# Mutating a minibinder against Cas2

The target is the CRISPR-associated endoribonuclease Cas2 from Desulfobacterales.

Target sequence: MPRKNTYIISYDISKDRQRARAANTIKDYGIRVQKSVFECRVRPNAFLELMAKLEKIIDPKTDSVLGYLVCEACFKRKQAIGQNTVLEEEDFFVI

Starting binder: QRRSVGEFDPREKELLARMSVTFEALLDALTSSEEEYRRNFRAFKRARLAFRRYVRRKRREAEQ

Co-folded model of the target and the binder:
Amino acid sequence: MPRKNTYIISYDISKDRQRARAANTIKDYGIRVQKSVFECRVRPNAFLELMAKLEKIIDPKTDSVLGYLVCEACFKRKQAIGQNTVLEEEDFFVI
Amino acid sequence: QRRSVGEFDPREKELLARMSVTFEALLDALTSSEEEYRRNFRAFKRARLAFRRYVRRKRREAEQ
Repeated sequence: MPRKNTYIISYDISKDRQRARAANTIKDYGIRVQKSVFECRVRPNAFLELMAKLEKIIDPKTDSVLGYLVCEACFKRKQAIGQNTVLEEEDFFVI
Repeated sequence: QRRSVGEFDPREKELLARMSVTFEALLDALTSSEEEYRRNFRAFKRARLAFRRYVRRKRREAEQ
């Protein structure tokens, strides 16, 4: 019965091929909000599965992936400027 | 034929399962005593390290 949590996934991957593979992998778990940033609302085990898949893709000598757990109340209060697809989702999405 | 990045071998599945158990315990401990949090954090770190070591070993062997 684990609840879904919101995770922010950010990556810095040097090689184009591996960067594309990472992005395609993360798309199964969440929504791209910046070039290298995704918002993933998943259960904890799915988050670990995603991070494990990314571990197999990246070169640990040159690349990094960060996963941040964000509390639901804090996430609702985010601010955005510019291309506002994320802001529109937050404005319409209160649970 | 392209290898799926999303498939885990049996050992990877076992190590991931251990990470999941300890990660859920760690998340439950976020509002617990500092001692309970630290205990759960160490357990999670051990499980994560075991997974990382296995994946990195596999990578090195495939490169040889």

Every structure and outcome here is a computed prediction, untested by experiment.

## Round 1

Binder Leu16 rests on target Leu48 and Glu49, while binder Gly6, Ala17 and Ser20 make little or no contact. Does Gly6Ala + Leu16Phe + Ala17Glu + Ser20Ala bind more tightly than the starting design, our reference?

Prediction: No, far less tightly. No reliable pose emerges. Phenylalanine may crowd the leucine's site, though four simultaneous mutations obscure the cause.

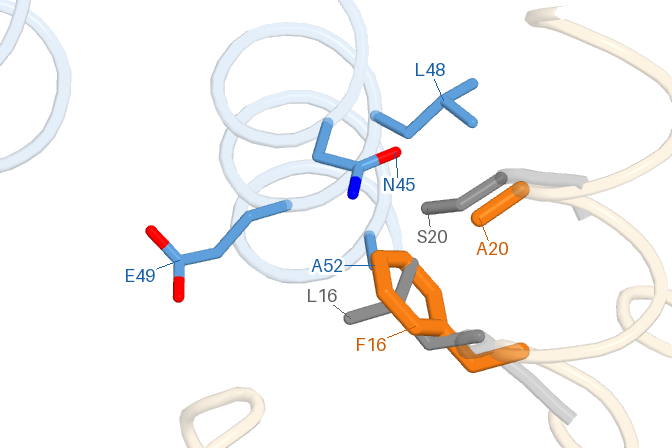
Leu16Phe and Ser20Ala (old side chains gray, new orange) near target Asn45, Leu48 and Glu49 (blue). In every panel, a dashed line is a polar contact in that particular model; a bond that most other predictions lack is treated as absent in the text.

## Round 2

Binder Phe23 lies against target Pro44, Phe47 and Leu48, and binder Leu27 shares that proline. With Phe23Tyr + Leu27Phe, is binding increased, decreased or unchanged?

Prediction: Decreased. The binder's placement becomes uncertain. This nonpolar patch may resist an added hydroxyl or extra bulk.

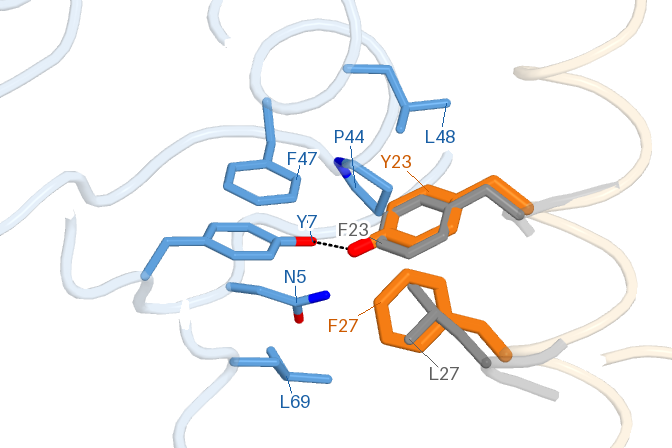
Phe23Tyr and Leu27Phe near target Pro44, Phe47 and Leu48.

## Round 3

Binder Glu7 makes a backbone hydrogen bond with target Lys56, and binder Phe8 nestles among target Glu49, Ala52, Lys53 and Lys56. Your call on Glu7Lys + Phe8Tyr: keep, cut or indifferent?

Prediction: Cut; binding worsens sharply. No pose is convincing. The target's lysines may repel the new lysine, or the hydroxyl may fit poorly.

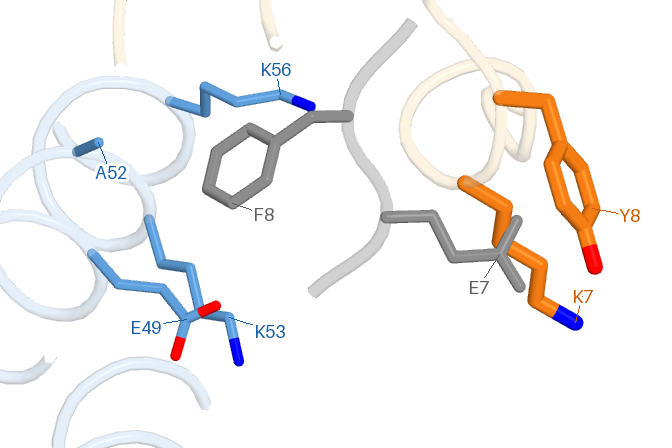
Glu7Lys and Phe8Tyr, overlaid near target Lys53 and Lys56.

## Round 4

Take the same two binder loop residues, both touching target Lys56. Does Glu7Leu + Phe8His bind more tightly than the reference?

Prediction: No, much less tightly. The complex is poorly defined. Histidine, smaller and more polar than phenylalanine, may cover the lysines' carbon chains less well.

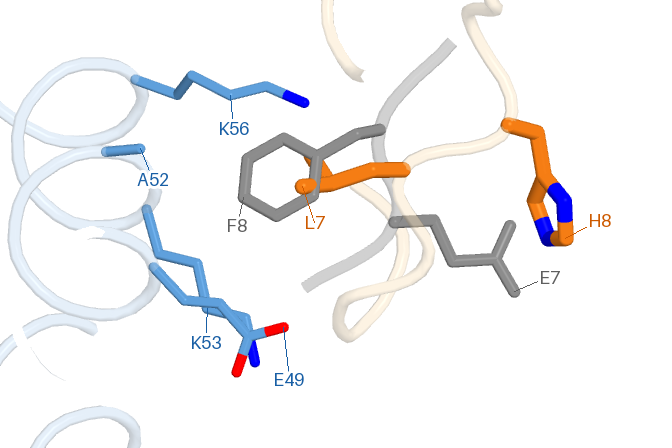
Glu7Leu and Phe8His, overlaid near target Ala52 and Lys56.

## Round 5

Binder Gly6 grazes target Lys53, on which binder Phe8 also leans. Does Gly6Leu + Phe8Trp leave binding increased, decreased or unchanged?

Prediction: Roughly unchanged, so the reference stays. Leu6 meets target Lys53, and Trp8 covers target Ala52, Lys53 and Lys56. Binder Leu16 loses its packing and binder Arg59 a hydrogen bond, perhaps offsetting any gain.

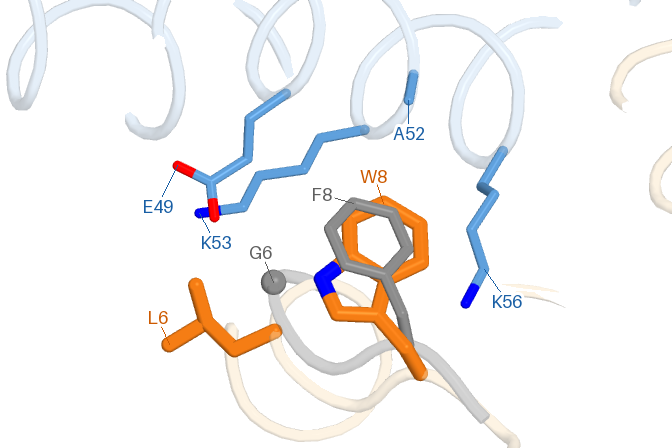
Gly6Leu and Phe8Trp near target Ala52, Lys53 and Lys56.

## Round 6

Binder Phe23 covers the target's Pro44 patch, while Phe51, on the binder's second helix, meets target Ala52 and Glu55. Phe23Trp + Phe51Ala: keep, cut or indifferent?

Prediction: Cut; binding worsens greatly. Docking is unreliable. Tryptophan could overfill one site while alanine leaves a hollow at the other.

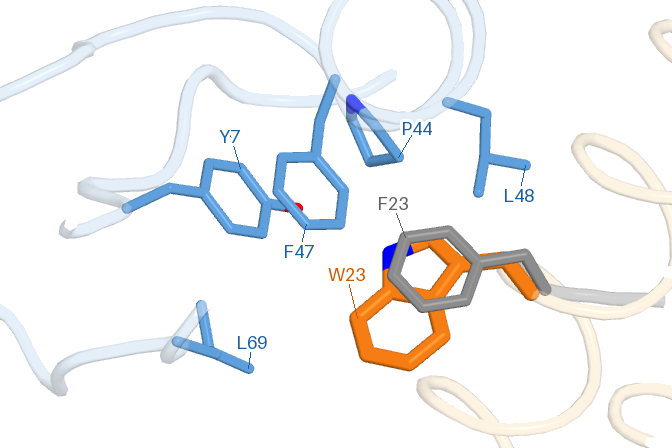
Phe23Trp, overlaid near target Pro44, Phe47 and Leu48.

## Round 7

Binder Phe8 sits against target Lys53 and Lys56, and binder Arg59 hydrogen-bonds to the target backbone at Glu55 and Ile58. Does Phe8Pro + Arg59Val tighten binding?

Prediction: No, it loosens greatly. No clear pose remains, plausibly because proline lacks the broad aromatic face and valine's side chain cannot donate hydrogen bonds.

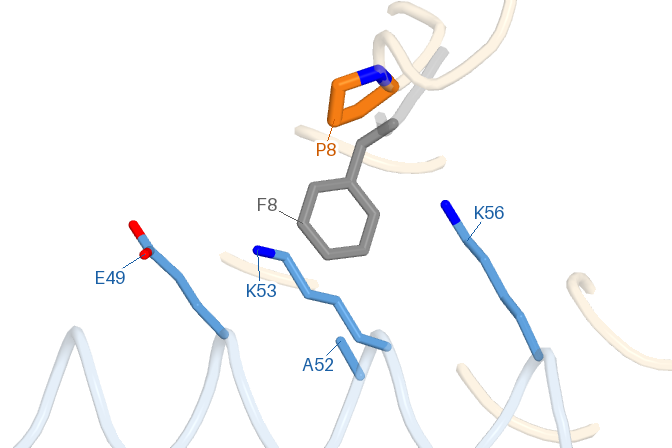
Phe8Pro near target Ala52, Lys53 and Lys56.

## Round 8

Binder Ser20 and Glu24 brush target Asn45; binder Ala17 and Thr31 have no steady partner. With Ala17Ser + Ser20Ala + Glu24Asp + Thr31Gly, is binding increased, decreased or unchanged?

Prediction: About unchanged, and the reference stands. Contacts remain faint or absent, suggesting that these side chains contribute little.

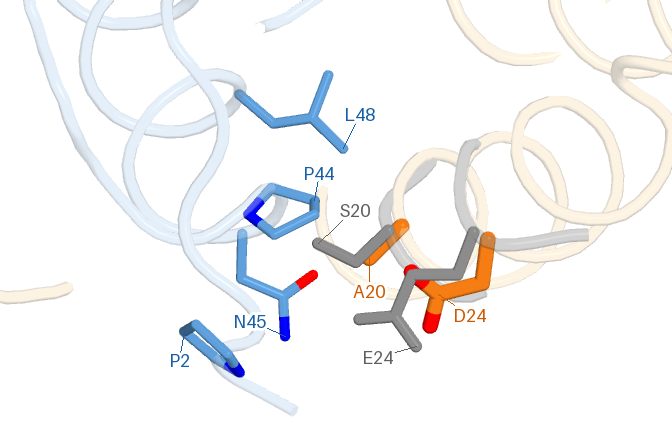
Ser20Ala and Glu24Asp near target Pro44, Asn45 and Leu48.

## Round 9

Binder Leu16 and Phe44, from different helices, converge on target Leu48. Leu16Asn + Phe44Tyr: keep, cut or indifferent?

Prediction: Cut; binding worsens severely. The binder cannot be placed with confidence. Both mutations add polar groups near a leucine, where burying them is probably costly.

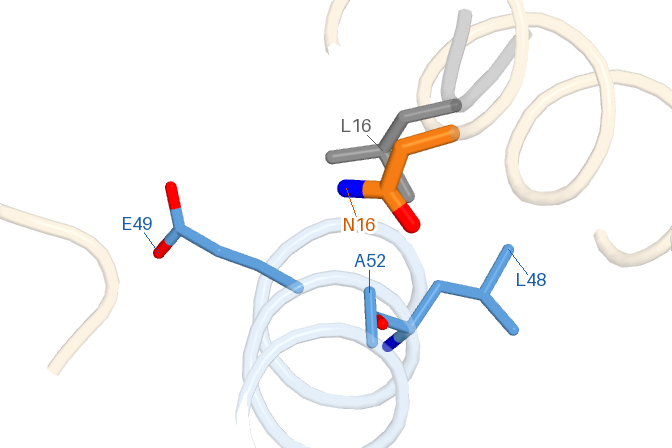
Leu16Asn, overlaid near target Leu48, Glu49 and Ala52.

## Round 10

Binder Glu24 skims target Pro44 and Asn45, while binder Arg59 holds the target backbone at Glu55 and Ile58. Does Glu24Asn + Arg59Lys bind more tightly than the reference?

Prediction: Yes, more tightly, and it becomes the reference. Binder Asn24 and Ser20 now hydrogen-bond to target Asn45. Lys59 keeps the backbone bonds and also lies against target Lys56. Either mutation could explain the gain.

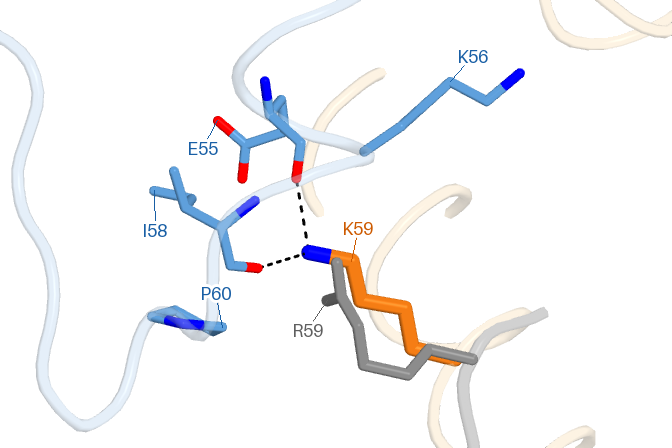
Arg59Lys near target Glu55, Lys56 and Ile58.

## Round 11

Binder Glu7 and Lys59 both engage target Lys56, with Lys59 also bonding to the neighboring target backbone. Does Glu7Asp + Lys59Ser leave binding increased, decreased or unchanged?

Prediction: Decreased. Asp7 hardly reaches target Lys56, and Ser59 has no lasting contact. Serine is probably too short to span the gap.

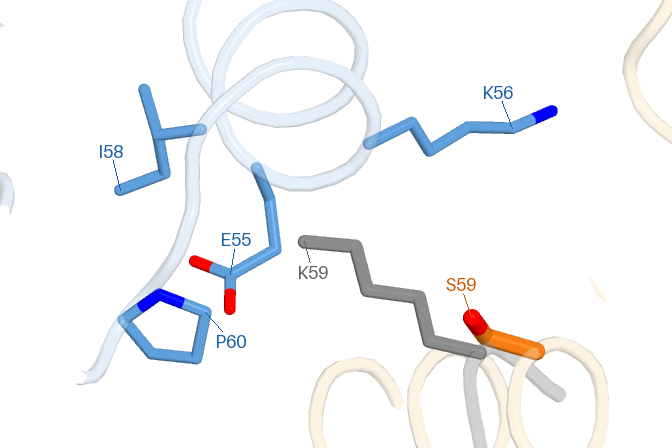
Lys59Ser near target Glu55, Lys56 and Ile58.

## Round 12

Binder Leu16 and Phe23 press on target Leu48, binder Leu30 grazes target Leu69, and binder Arg56 forms a salt bridge with target Glu55. Leu16Phe + Phe23Tyr + Leu30Tyr + Arg56Leu: keep, cut or indifferent?

Prediction: Cut; binding worsens greatly. No dependable arrangement appears. Crowding along the first helix and removal of a charge pair are both possible causes.

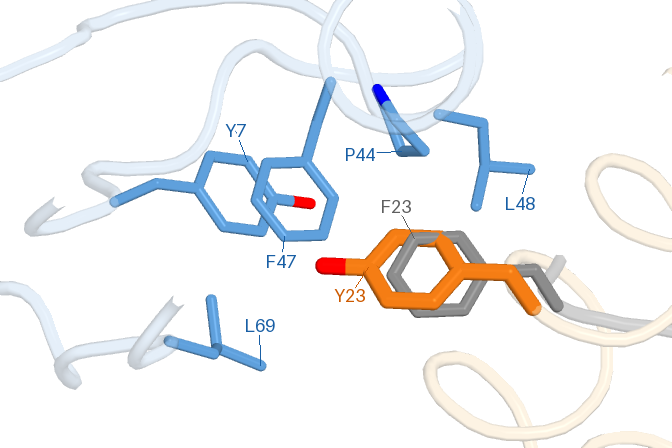
Phe23Tyr, overlaid near target Tyr7, Pro44 and Phe47.

## Round 13

Binder Ser20 hydrogen-bonds to target Asn45, binder Gly6 brushes target Lys53, and binder Arg3 and Leu26 lack steady contacts. Does Arg3Pro + Gly6Thr + Ser20Lys + Leu26Phe bind more tightly?

Prediction: Yes, more tightly; all four join the reference. Lys20 stretches along target Asn45, Leu48 and Glu49, forming a salt bridge with the last. Thr6 settles against target Lys53, while Pro3 and Phe26 stay unengaged. Lysine's carbon chain and charged tip seem suited to a leucine beside a glutamate, though its contribution is not isolated.

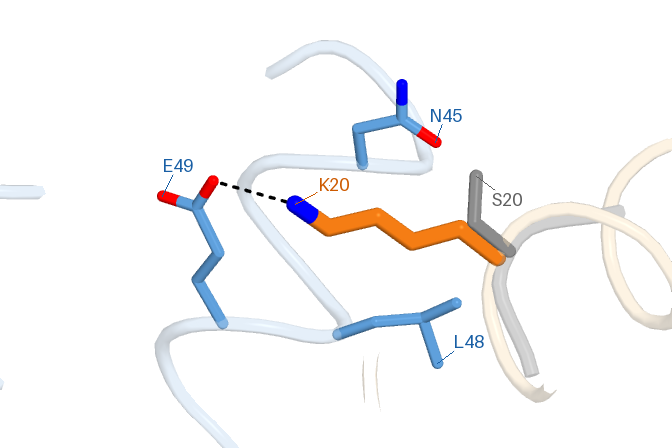
Ser20Lys near target Asn45, Leu48 and Glu49.

## Round 14

Binder Phe8 covers target Ala52, Lys53 and Lys56, and binder Lys20 pairs with target Glu49. With Phe8Leu + Lys20Pro, is binding increased, decreased or unchanged?

Prediction: Greatly decreased. The pose is in doubt. Proline removes the charge and probably distorts the helix, and losing the loop's ring may add to the damage.

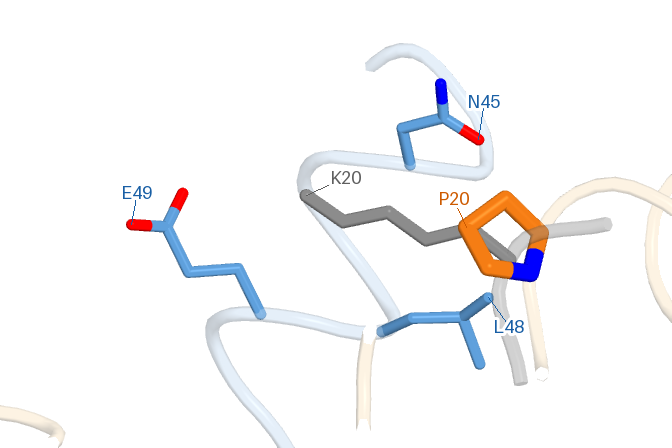
Lys20Pro near target Asn45, Leu48 and Glu49.

## Round 15

Binder Glu12 lies along target Lys56 in a salt bridge; binder Asn40 makes no steady target contact. Glu12Ser + Asn40Thr: keep, cut or indifferent?

Prediction: Cut; binding worsens sharply. No trustworthy pose results. The missing charge is the likelier cause, although threonine might also unsettle the second helix.

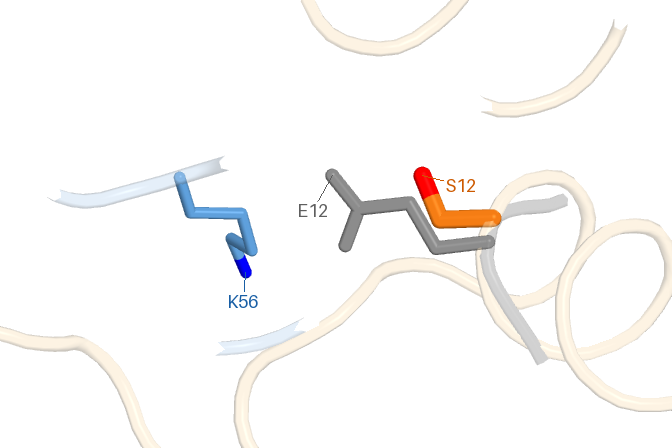
Glu12Ser, overlaid near target Lys56.

## Round 16

Binder Phe23 and Leu27 share target Pro44. Binder Phe51 and Arg52 meet target Glu55, the arginine through a salt bridge. Does Phe23Ile + Leu27Glu + Phe51Met + Arg52Trp tighten binding?

Prediction: No, it weakens greatly. The interface is unresolved. Two phenyl rings and a charge pair go, and an acid arrives beside a nonpolar patch; any of these could hurt.

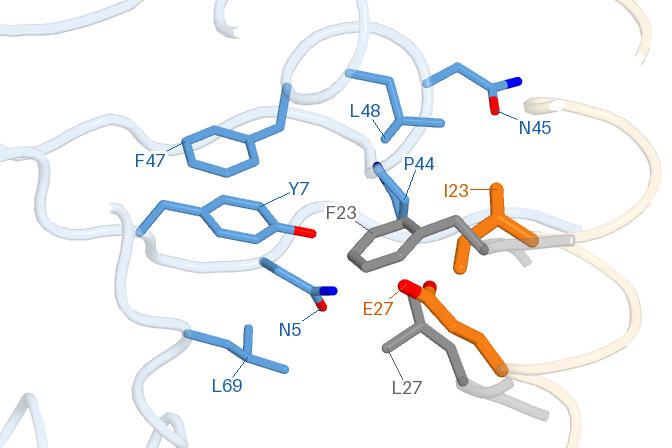
Phe23Ile and Leu27Glu near target Pro44, Phe47 and Leu48.

## Round 17

Binder Glu12 and Lys20 form salt bridges with target Lys56 and Glu49, respectively. Does Glu12Asp + Lys20Gly leave binding increased, decreased or unchanged?

Prediction: Greatly decreased. Asp12 keeps its bridge but loses the packing, and Gly20 only skims target Asn45 and Leu48. Binder Leu16 shifts from target Leu48 and Glu49 to Ala52, while binder Phe8 picks up target Glu49. Side-chain length may matter alongside charge, and glycine may loosen the helix.

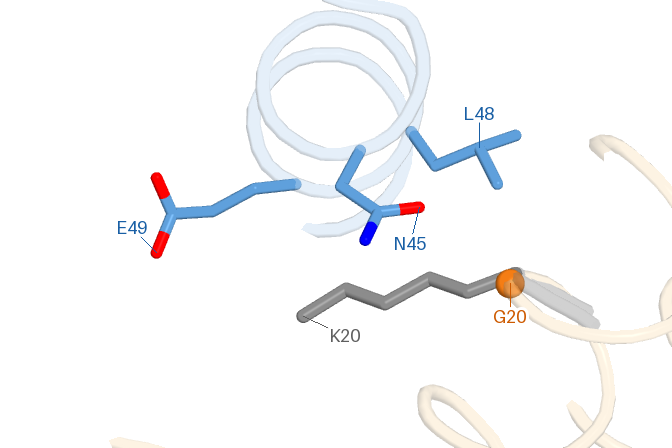
Lys20Gly near target Asn45, Leu48 and Glu49.

## Round 18

Binder Gln1, at the chain's tip, and Arg48, in its second helix, make no steady target contact. Gln1Asn + Arg48Met: keep, cut or indifferent?

Prediction: Keep; binding improves, giving a new reference. Neither new residue steadily touches the target. Elsewhere, binder Met19 gains target Leu48 and binder Phe23 gains target Tyr7. Binder Leu16 leaves target Glu49, and binder Lys58 no longer sits near the like-charged target Lys56. The contacts do not explain how the mutations produce this.

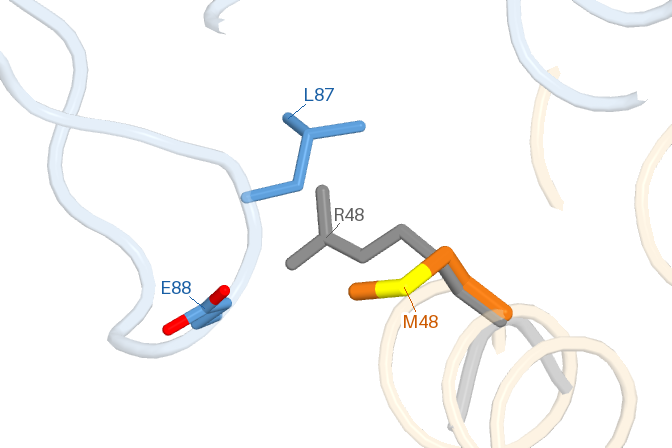
Arg48Met near target Leu87 and Glu88, with the old binder overlaid on the new pose.

## What the target wants

The best design comes from round 18, includes the mutations of rounds 10 and 13, and is predicted to bind far better than the start.

Final binder: NRPSVTEFDPREKELLARMKVTFNAFLDALTSSEEEYRRNFRAFKRAMLAFRRYVRRKKREAEQ

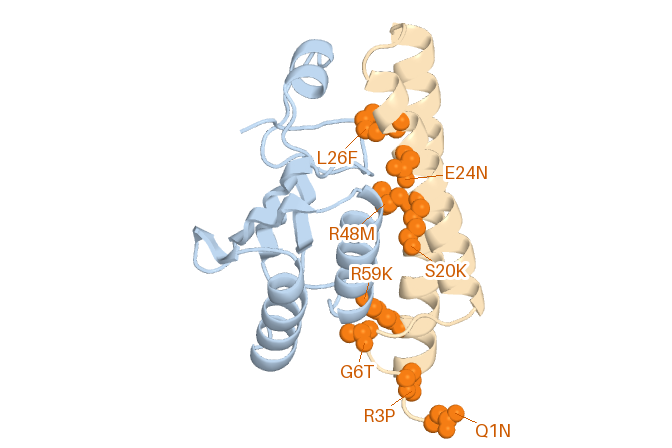
The final complex, with the target pale blue, the binder pale orange and mutated side chains as orange spheres.

The predictions favor nonpolar binder side chains along the target helix running from Pro44 past Ala52: the binder's Leu16, Met19, Phe23, Leu27, Phe44 and Phe51. Binder position 8 appears to need a large hydrophobic ring, with phenylalanine retained and tryptophan tolerated alongside Gly6Leu.

Around this core, they favor polar side chains that reach a matching partner. Binder Glu12, Lys20 and Arg56 pair with target Lys56, Glu49 and Glu55, respectively. Binder Asn24 hydrogen-bonds to target Asn45, and binder Lys59 to the target backbone. The final model also pairs binder Glu34, Lys45 and Glu63 with target Arg77, Glu89 and Lys61, though no round tests these.

Since mutations always come in groups, single-position lessons remain inferences. The predictions argue against polar or oversized replacements at binder positions 16 and 23, shorter side chains at 12, serine or valine at 59, and proline or glycine at 20.